Biochemist: A phenylalanine sits on a loop of this target, at a site rich in acidic side chains. The protein is a Knr4/Smi1-like domain-containing protein from Bacillota, possibly just one domain of it.

Target: MSKIVTWKNSNGKLLGNEIVDAEKQLNVKFPQDYIEVVSENDGGYPHPNKFKFNDKEEVFNNLISFKEDDYSNIFEVLEDVFDRIVKGVIPIAEDPFGNLICFDFRDKKVPNVIFWNHEVADKDSEKSILFICETFTELLNMLY

Starting 63-residue minibinder: MPRRTSGDRRRRRRRIEKAKSLKELEKIVEKMLESIVQAGLSEEEFREALRVILELVREYLAQ

Predicted starting complex, target first:
Amino acid sequence: MSKIVTWKNSNGKLLGNEIVDAEKQLNVKFPQDYIEVVSENDGGYPHPNKFKFNDKEEVFNNLISFKEDDYSNIFEVLEDVFDRIVKGVIPIAEDPFGNLICFDFRDKKVPNVIFWNHEVADKDSEKSILFICETFTELLNMLY
Amino acid sequence: MPRRTSGDRRRRRRRIEKAKSLKELEKIVEKMLESIVQAGLSEEEFREALRVILELVREYLAQ
């Protein structure tokens, strides 16, 4: 049983092939629990939105959008960070401080969830990655 | 130990610099403000983020 999360200010339902097209371009298969949430709440802001990992409080600010007309869609975000992010790490959400929440597909078909620290990534892209949890649903259950 | 500061200036600059008109710039800035409002920032964090956004808008207009 997951916590109740209210999604606000989303772009609404994804009506086309945006996710399938992104999977093809990125050569990944997104987990179904994530697809079900993002397809209904593209770019949405969760409430509650705080989570704790490694004795730190972080913010899940918003889902990254699959819509081409969203100025911060997944491909715009990837263009911003491509030189600082390890291949196989795919952004799915962002915080308000320039960091990303990502799926880590390295050496696996079913990704875990990681935190990408933009300040560390300027120096060492592999050290920028910190484990959060195993699944998107687990991440949502961490929100308070 | 990461500091929680103003956010990723590089990403915000890139978004603002893509605006091809003042109307588009307005929409981009409105979305940025929505993002920082929804984040639940402290007063200090919010003012810092706002200062950065305003600085980037000034740079855009000076071009």

Structural biologist: That is the target's F97. Every structure and outcome here is computed, and none comes from a binding measurement. Each trial alters the template, meaning the best design so far.

Biochemist: What does I28Q do in the binder's second helix?

Structural biologist: It is predicted to impair binding severely. I28 rests against the target's Y71, and with glutamine no reliable pose emerges. The aromatic ring probably needs a nonpolar partner here.

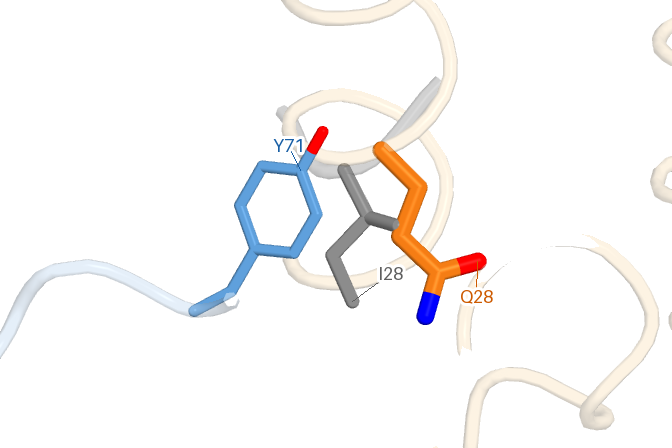
I28Q laid onto the earlier pose near Y71, with the old side chain gray, the new one orange and target residues blue. In every panel, a dashed line is a polar contact in that particular model; the description keeps to bonds found in a majority of the models.

Biochemist: And R3H with R4E, in the binder's opening loop?

Structural biologist: Predicted binding is essentially unchanged, so the template stays. H3 sits closer against the target's E119, while position 4 gives up F97 and brings a negative charge near E119. The binder's R10 gains a salt bridge to D83, so gains and losses may cancel.

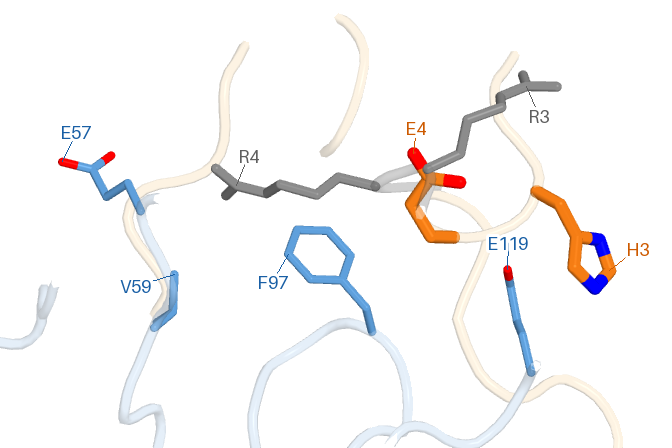
R3H and R4E with target E57, V59, F97 and E119.

Biochemist: How about R10K and R11H in the first helix?

Structural biologist: The pair is predicted to impair binding. K10 escapes repulsion from the target's R84 but finds no stable partner. H11 hydrogen-bonds to D80, whereas arginine forms salt bridges with both D80 and E94. Mostly neutral histidine may suit this acidic patch less well.

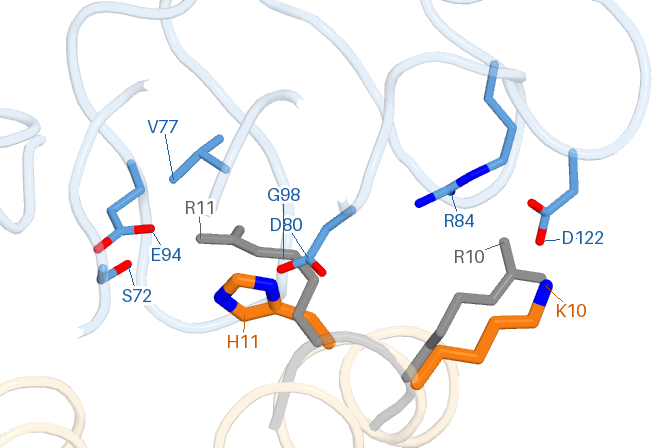
R10K and R11H with target residues including D80, R84 and E94.

Biochemist: What comes of A39V with L41M?

Structural biologist: They are predicted to impair binding greatly, leaving the pose uncertain. In the template, A39's backbone bonds to the target's N61, both residues touch P96, and L41, in the following loop, also meets F97. Branched valine could crowd that spot, though methionine may contribute.

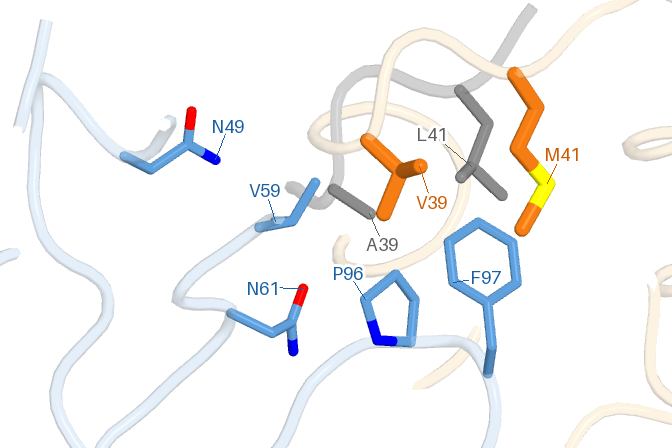
A39V and L41M with target residues including N61, P96 and F97.

Biochemist: What about G7H alone, in the opening loop?

Structural biologist: It is predicted to improve binding and joins the template. Glycine only grazes the target's P96 to G98, while histidine lies against F97. The binder's S6 also gains hydrogen bonds to H118 and E119, suggesting a better-seated loop.

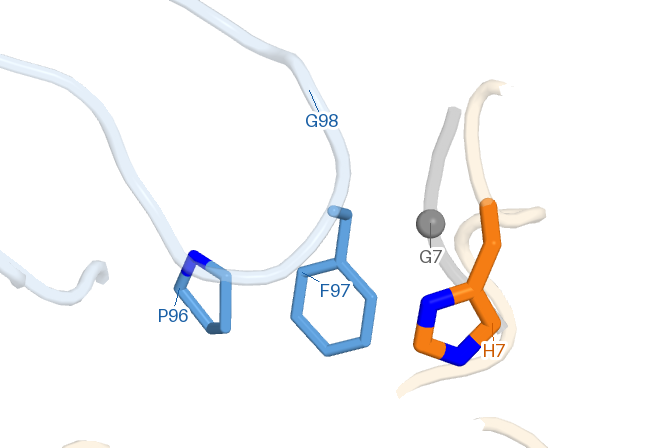
G7H with target P96, F97 and G98.

Biochemist: Suppose the binder's loops take T5E and G40Y?

Structural biologist: That is predicted to impair binding sharply, with no trustworthy pose. T5 touches the target's F97 and E119, where glutamate could be repelled. G40 just brushes K50, and tyrosine might strain that turn. Either could be responsible.

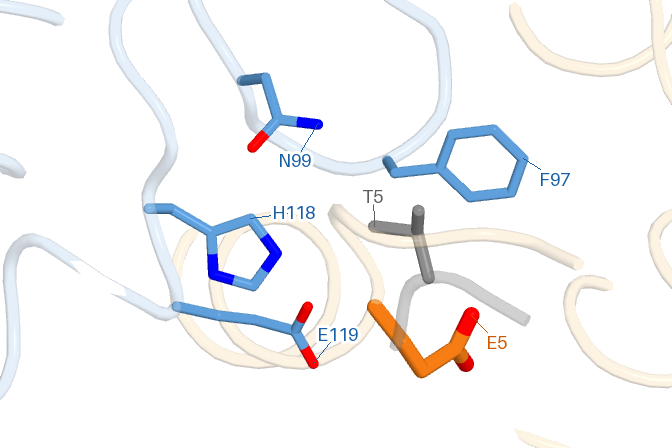
T5E laid onto the earlier pose near target F97, N99, H118 and E119.

Biochemist: How do R3K and D8E fare?

Structural biologist: Though conservative, they are predicted to impair binding. Position 3 loses the target's F97. D8 has a salt bridge to R84, a backbone bond to F97 and contact with H118, whereas E8 merely skims P96 and F97. Aspartate's shorter reach may matter.

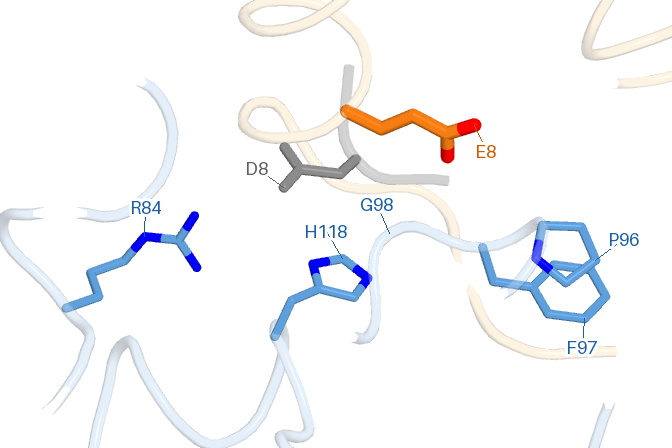
D8E with target residues including R84, F97 and H118.

Biochemist: And K18M in the first helix, with E45P in the third?

Structural biologist: Together they are predicted to impair binding heavily, and the pose becomes unreliable. Methionine cannot keep K18's salt bridge to the target's E76, and proline may distort the helix where E45 meets F97.

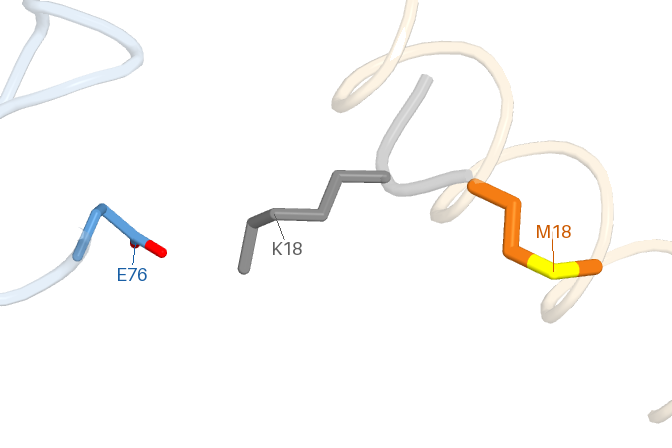
K18M laid onto the earlier pose near target E76.

Biochemist: What happens with R3M and L41F?

Structural biologist: They leave predicted binding about level, and neither is kept. M3 loses the target's F97, while F41 covers P96 and F97 as leucine does, so a larger hydrophobic group seems tolerated. Elsewhere the binder's R11 gains G98, but I28 loses Y71.

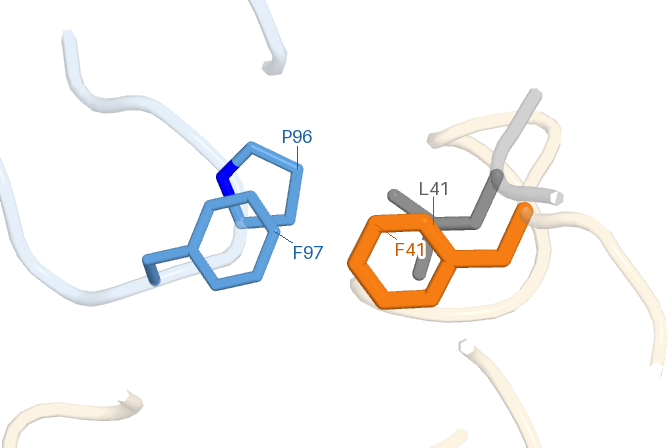
L41F with target P96 and F97.

Biochemist: What about R12E and R15E in the first helix?

Structural biologist: These reversals are predicted to impair binding drastically, and no dependable pose remains. R12 hydrogen-bonds to the backbone of the target's P96, while R15 engages Y71 and pairs with D80. Added negative charge is probably unwelcome on this acidic surface.

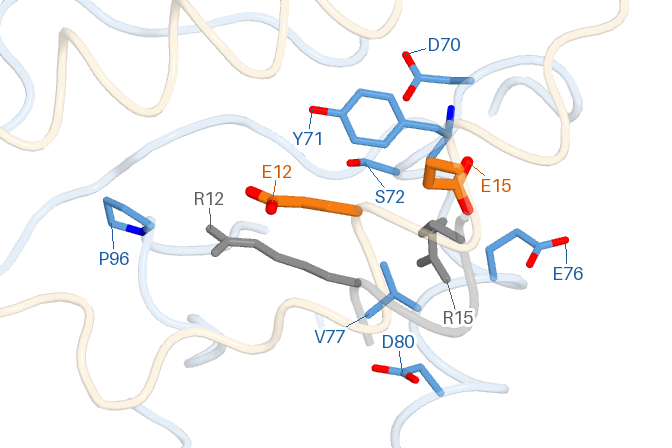
R12E and R15E with target residues including Y71, D80 and P96.

Biochemist: And E24Q in the second helix, with E45Y?

Structural biologist: Here the swaps are predicted to impair binding severely, again without a credible pose. E24 scarcely reaches the target's Y71, and E45 lies on F97. Tyrosine might be too bulky, but the contacts don't settle it.

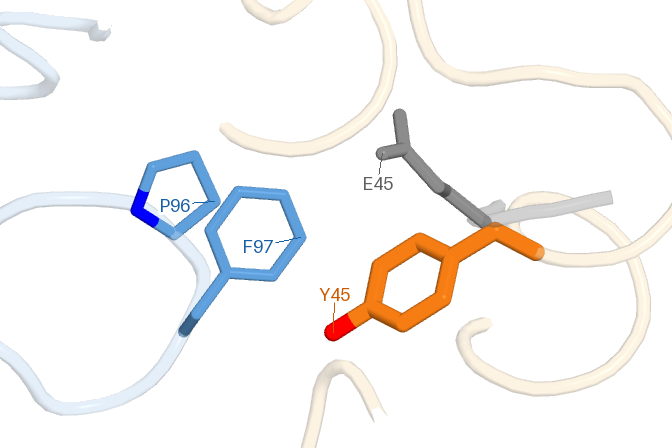
E45Y with target P96 and F97.

Biochemist: How does H7V do with E48R, in the third helix?

Structural biologist: The combination is predicted to improve binding, and both enter the template. V7 touches the target's F97 more lightly than histidine and skims H118. R48 just reaches F97, where glutamate has no lasting contact. These contacts hardly explain the gain, though the added positive charge may help.

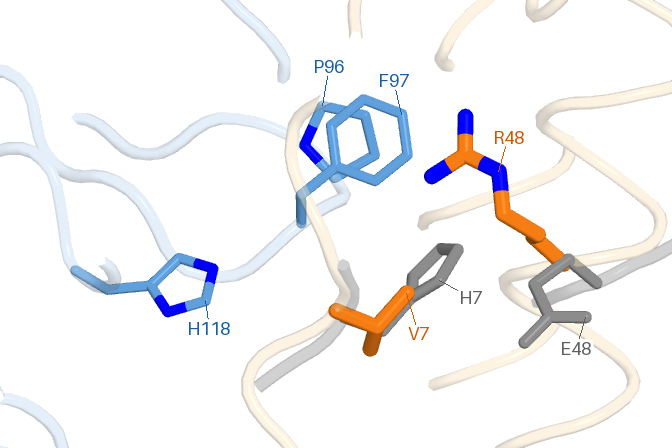
H7V and E48R with target P96, F97 and H118.

Biochemist: What follows from D8G with R15M?

Structural biologist: That pairing is predicted to impair binding greatly. G8 keeps the backbone bond to the target's F97 but loses R84 and H118. M15 trades Y71 and the D80 salt bridge for contact with S72. The binder's S6 also sheds hydrogen bonds, so the opening loop may loosen.

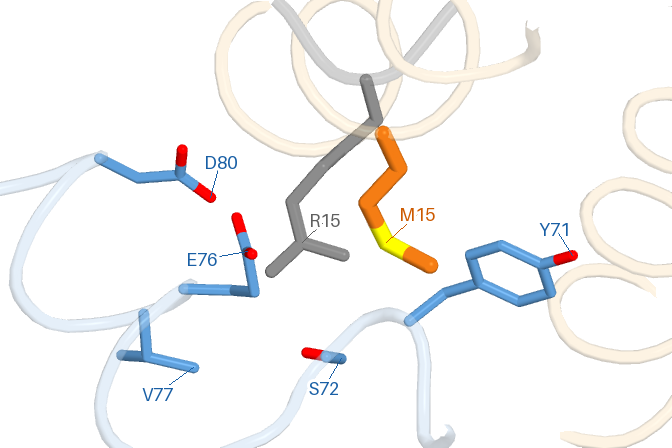
R15M with target residues including Y71, S72 and D80.

Biochemist: And T5I by itself?

Structural biologist: It is predicted to impair binding. Threonine rests on the target's F97, but isoleucine makes no consistent contact, and the binder's S6 loses its backbone bond to E119. A small polar residue apparently fits better than a larger, greasier one.

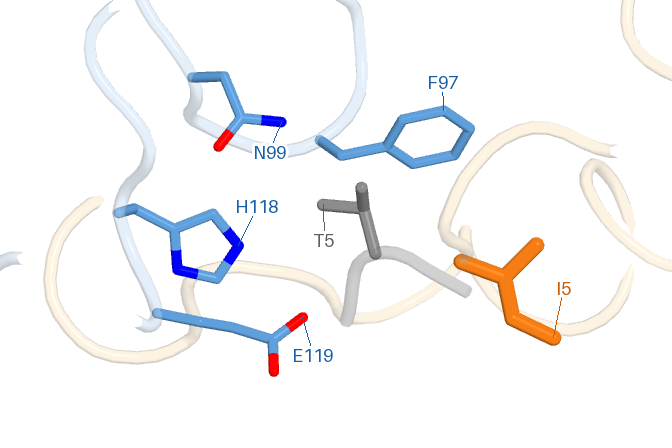
T5I with target F97, N99, H118 and E119.

Biochemist: What do S35K and Q38M do in the second helix?

Structural biologist: They are predicted to improve binding, so both carry forward. K35 gives up serine's side-chain bond to the target's N61 but keeps the backbone one, adding contact with Y45, a hydrogen bond to S72 and a salt bridge to E94. M38 stays against Y45, like glutamine. Lysine's reach is a plausible cause, though methionine may share the credit.

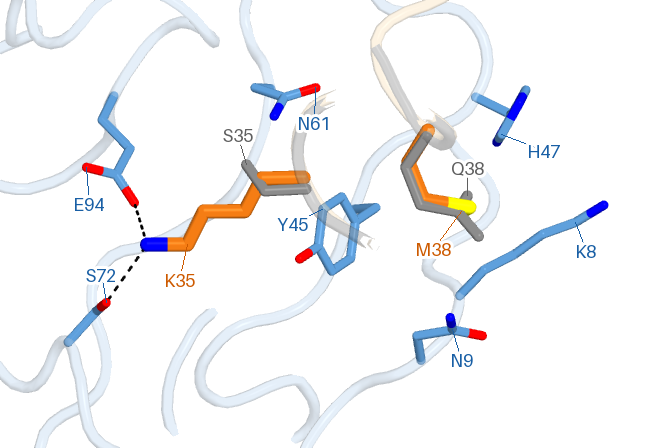
S35K and Q38M with target residues including Y45, N61, S72 and E94.

Biochemist: How about D8R with E45T?

Structural biologist: This trial is predicted to impair binding sharply, and the binder adopts a different pose. T45 still touches the target's F97, but R8 loses all of aspartate's contacts. Repulsion from R84 could be the reason.

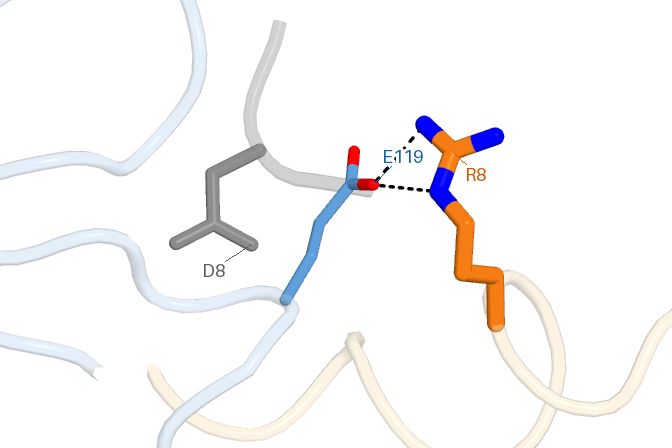
D8R near target E119, with the old binder laid onto the new pose.

Biochemist: And R15Q with A49V, in the third helix?

Structural biologist: The two are predicted to improve binding and become part of the template. Q15 loses the salt bridge to the target's D80 and the bond to Y71's backbone, yet stays against Y71 and hydrogen-bonds to S72. V49 reaches F97, which alanine does not reliably do. Position 15 thus seems not to need a charge, although neither swap is isolated.

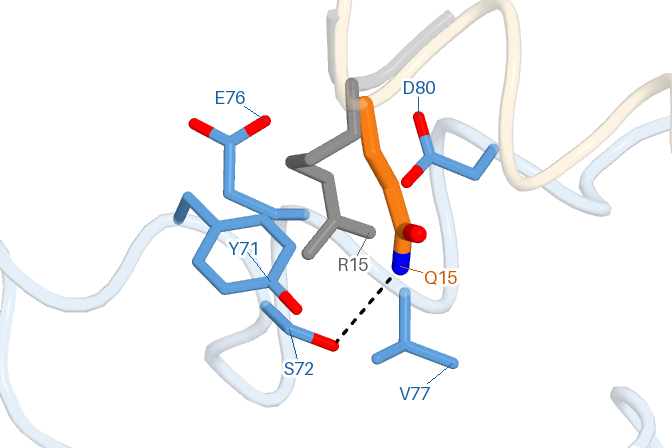
R15Q with target residues including Y71, S72 and D80.

Biochemist: Which design comes out best overall?

Structural biologist: That one, carrying G7V, R15Q, S35K, Q38M, E48R and A49V. It is predicted to improve binding greatly over the start, and its modelled interface is confident.

Final design: MPRRTSVDRRRRRRQIEKAKSLKELEKIVEKMLEKIVMAGLSEEEFRRVLRVILELVREYLAQ

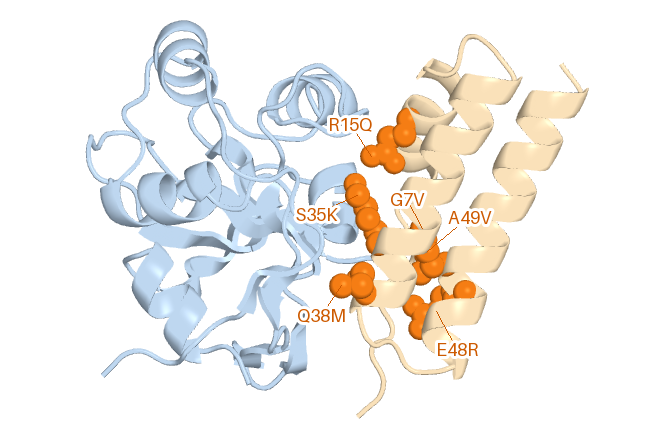
The final complex, with the target pale blue, the binder pale orange and side chains that differ from the start as orange spheres.

Biochemist: So what does this target want from a binder?

Structural biologist: The predictions favor nonpolar contact around its exposed rings. The binder's small A39 and hydrophobic L41 cover P96, while L41, V49, T5 and E45 surround F97. Y71 takes hydrophobic I28 and M32 alongside Q15, and Y45 takes the long chains of K35 and M38.

They also favor positive charges that reach the target's acids: the binder's R11 and K35 at E94, K18 at E76 and D80, and R10 at D83 and D122. The target's R84 instead suits a short acid, D8, in a loop that S6 ties to H118 and E119.

The clearest things to avoid, each seen singly, are glutamine at binder position 28 and isoleucine at 5. Paired swaps also argue, less firmly, against replacing D8, R11, K18, A39 or E45, and against glutamate at 5, 12 or 15.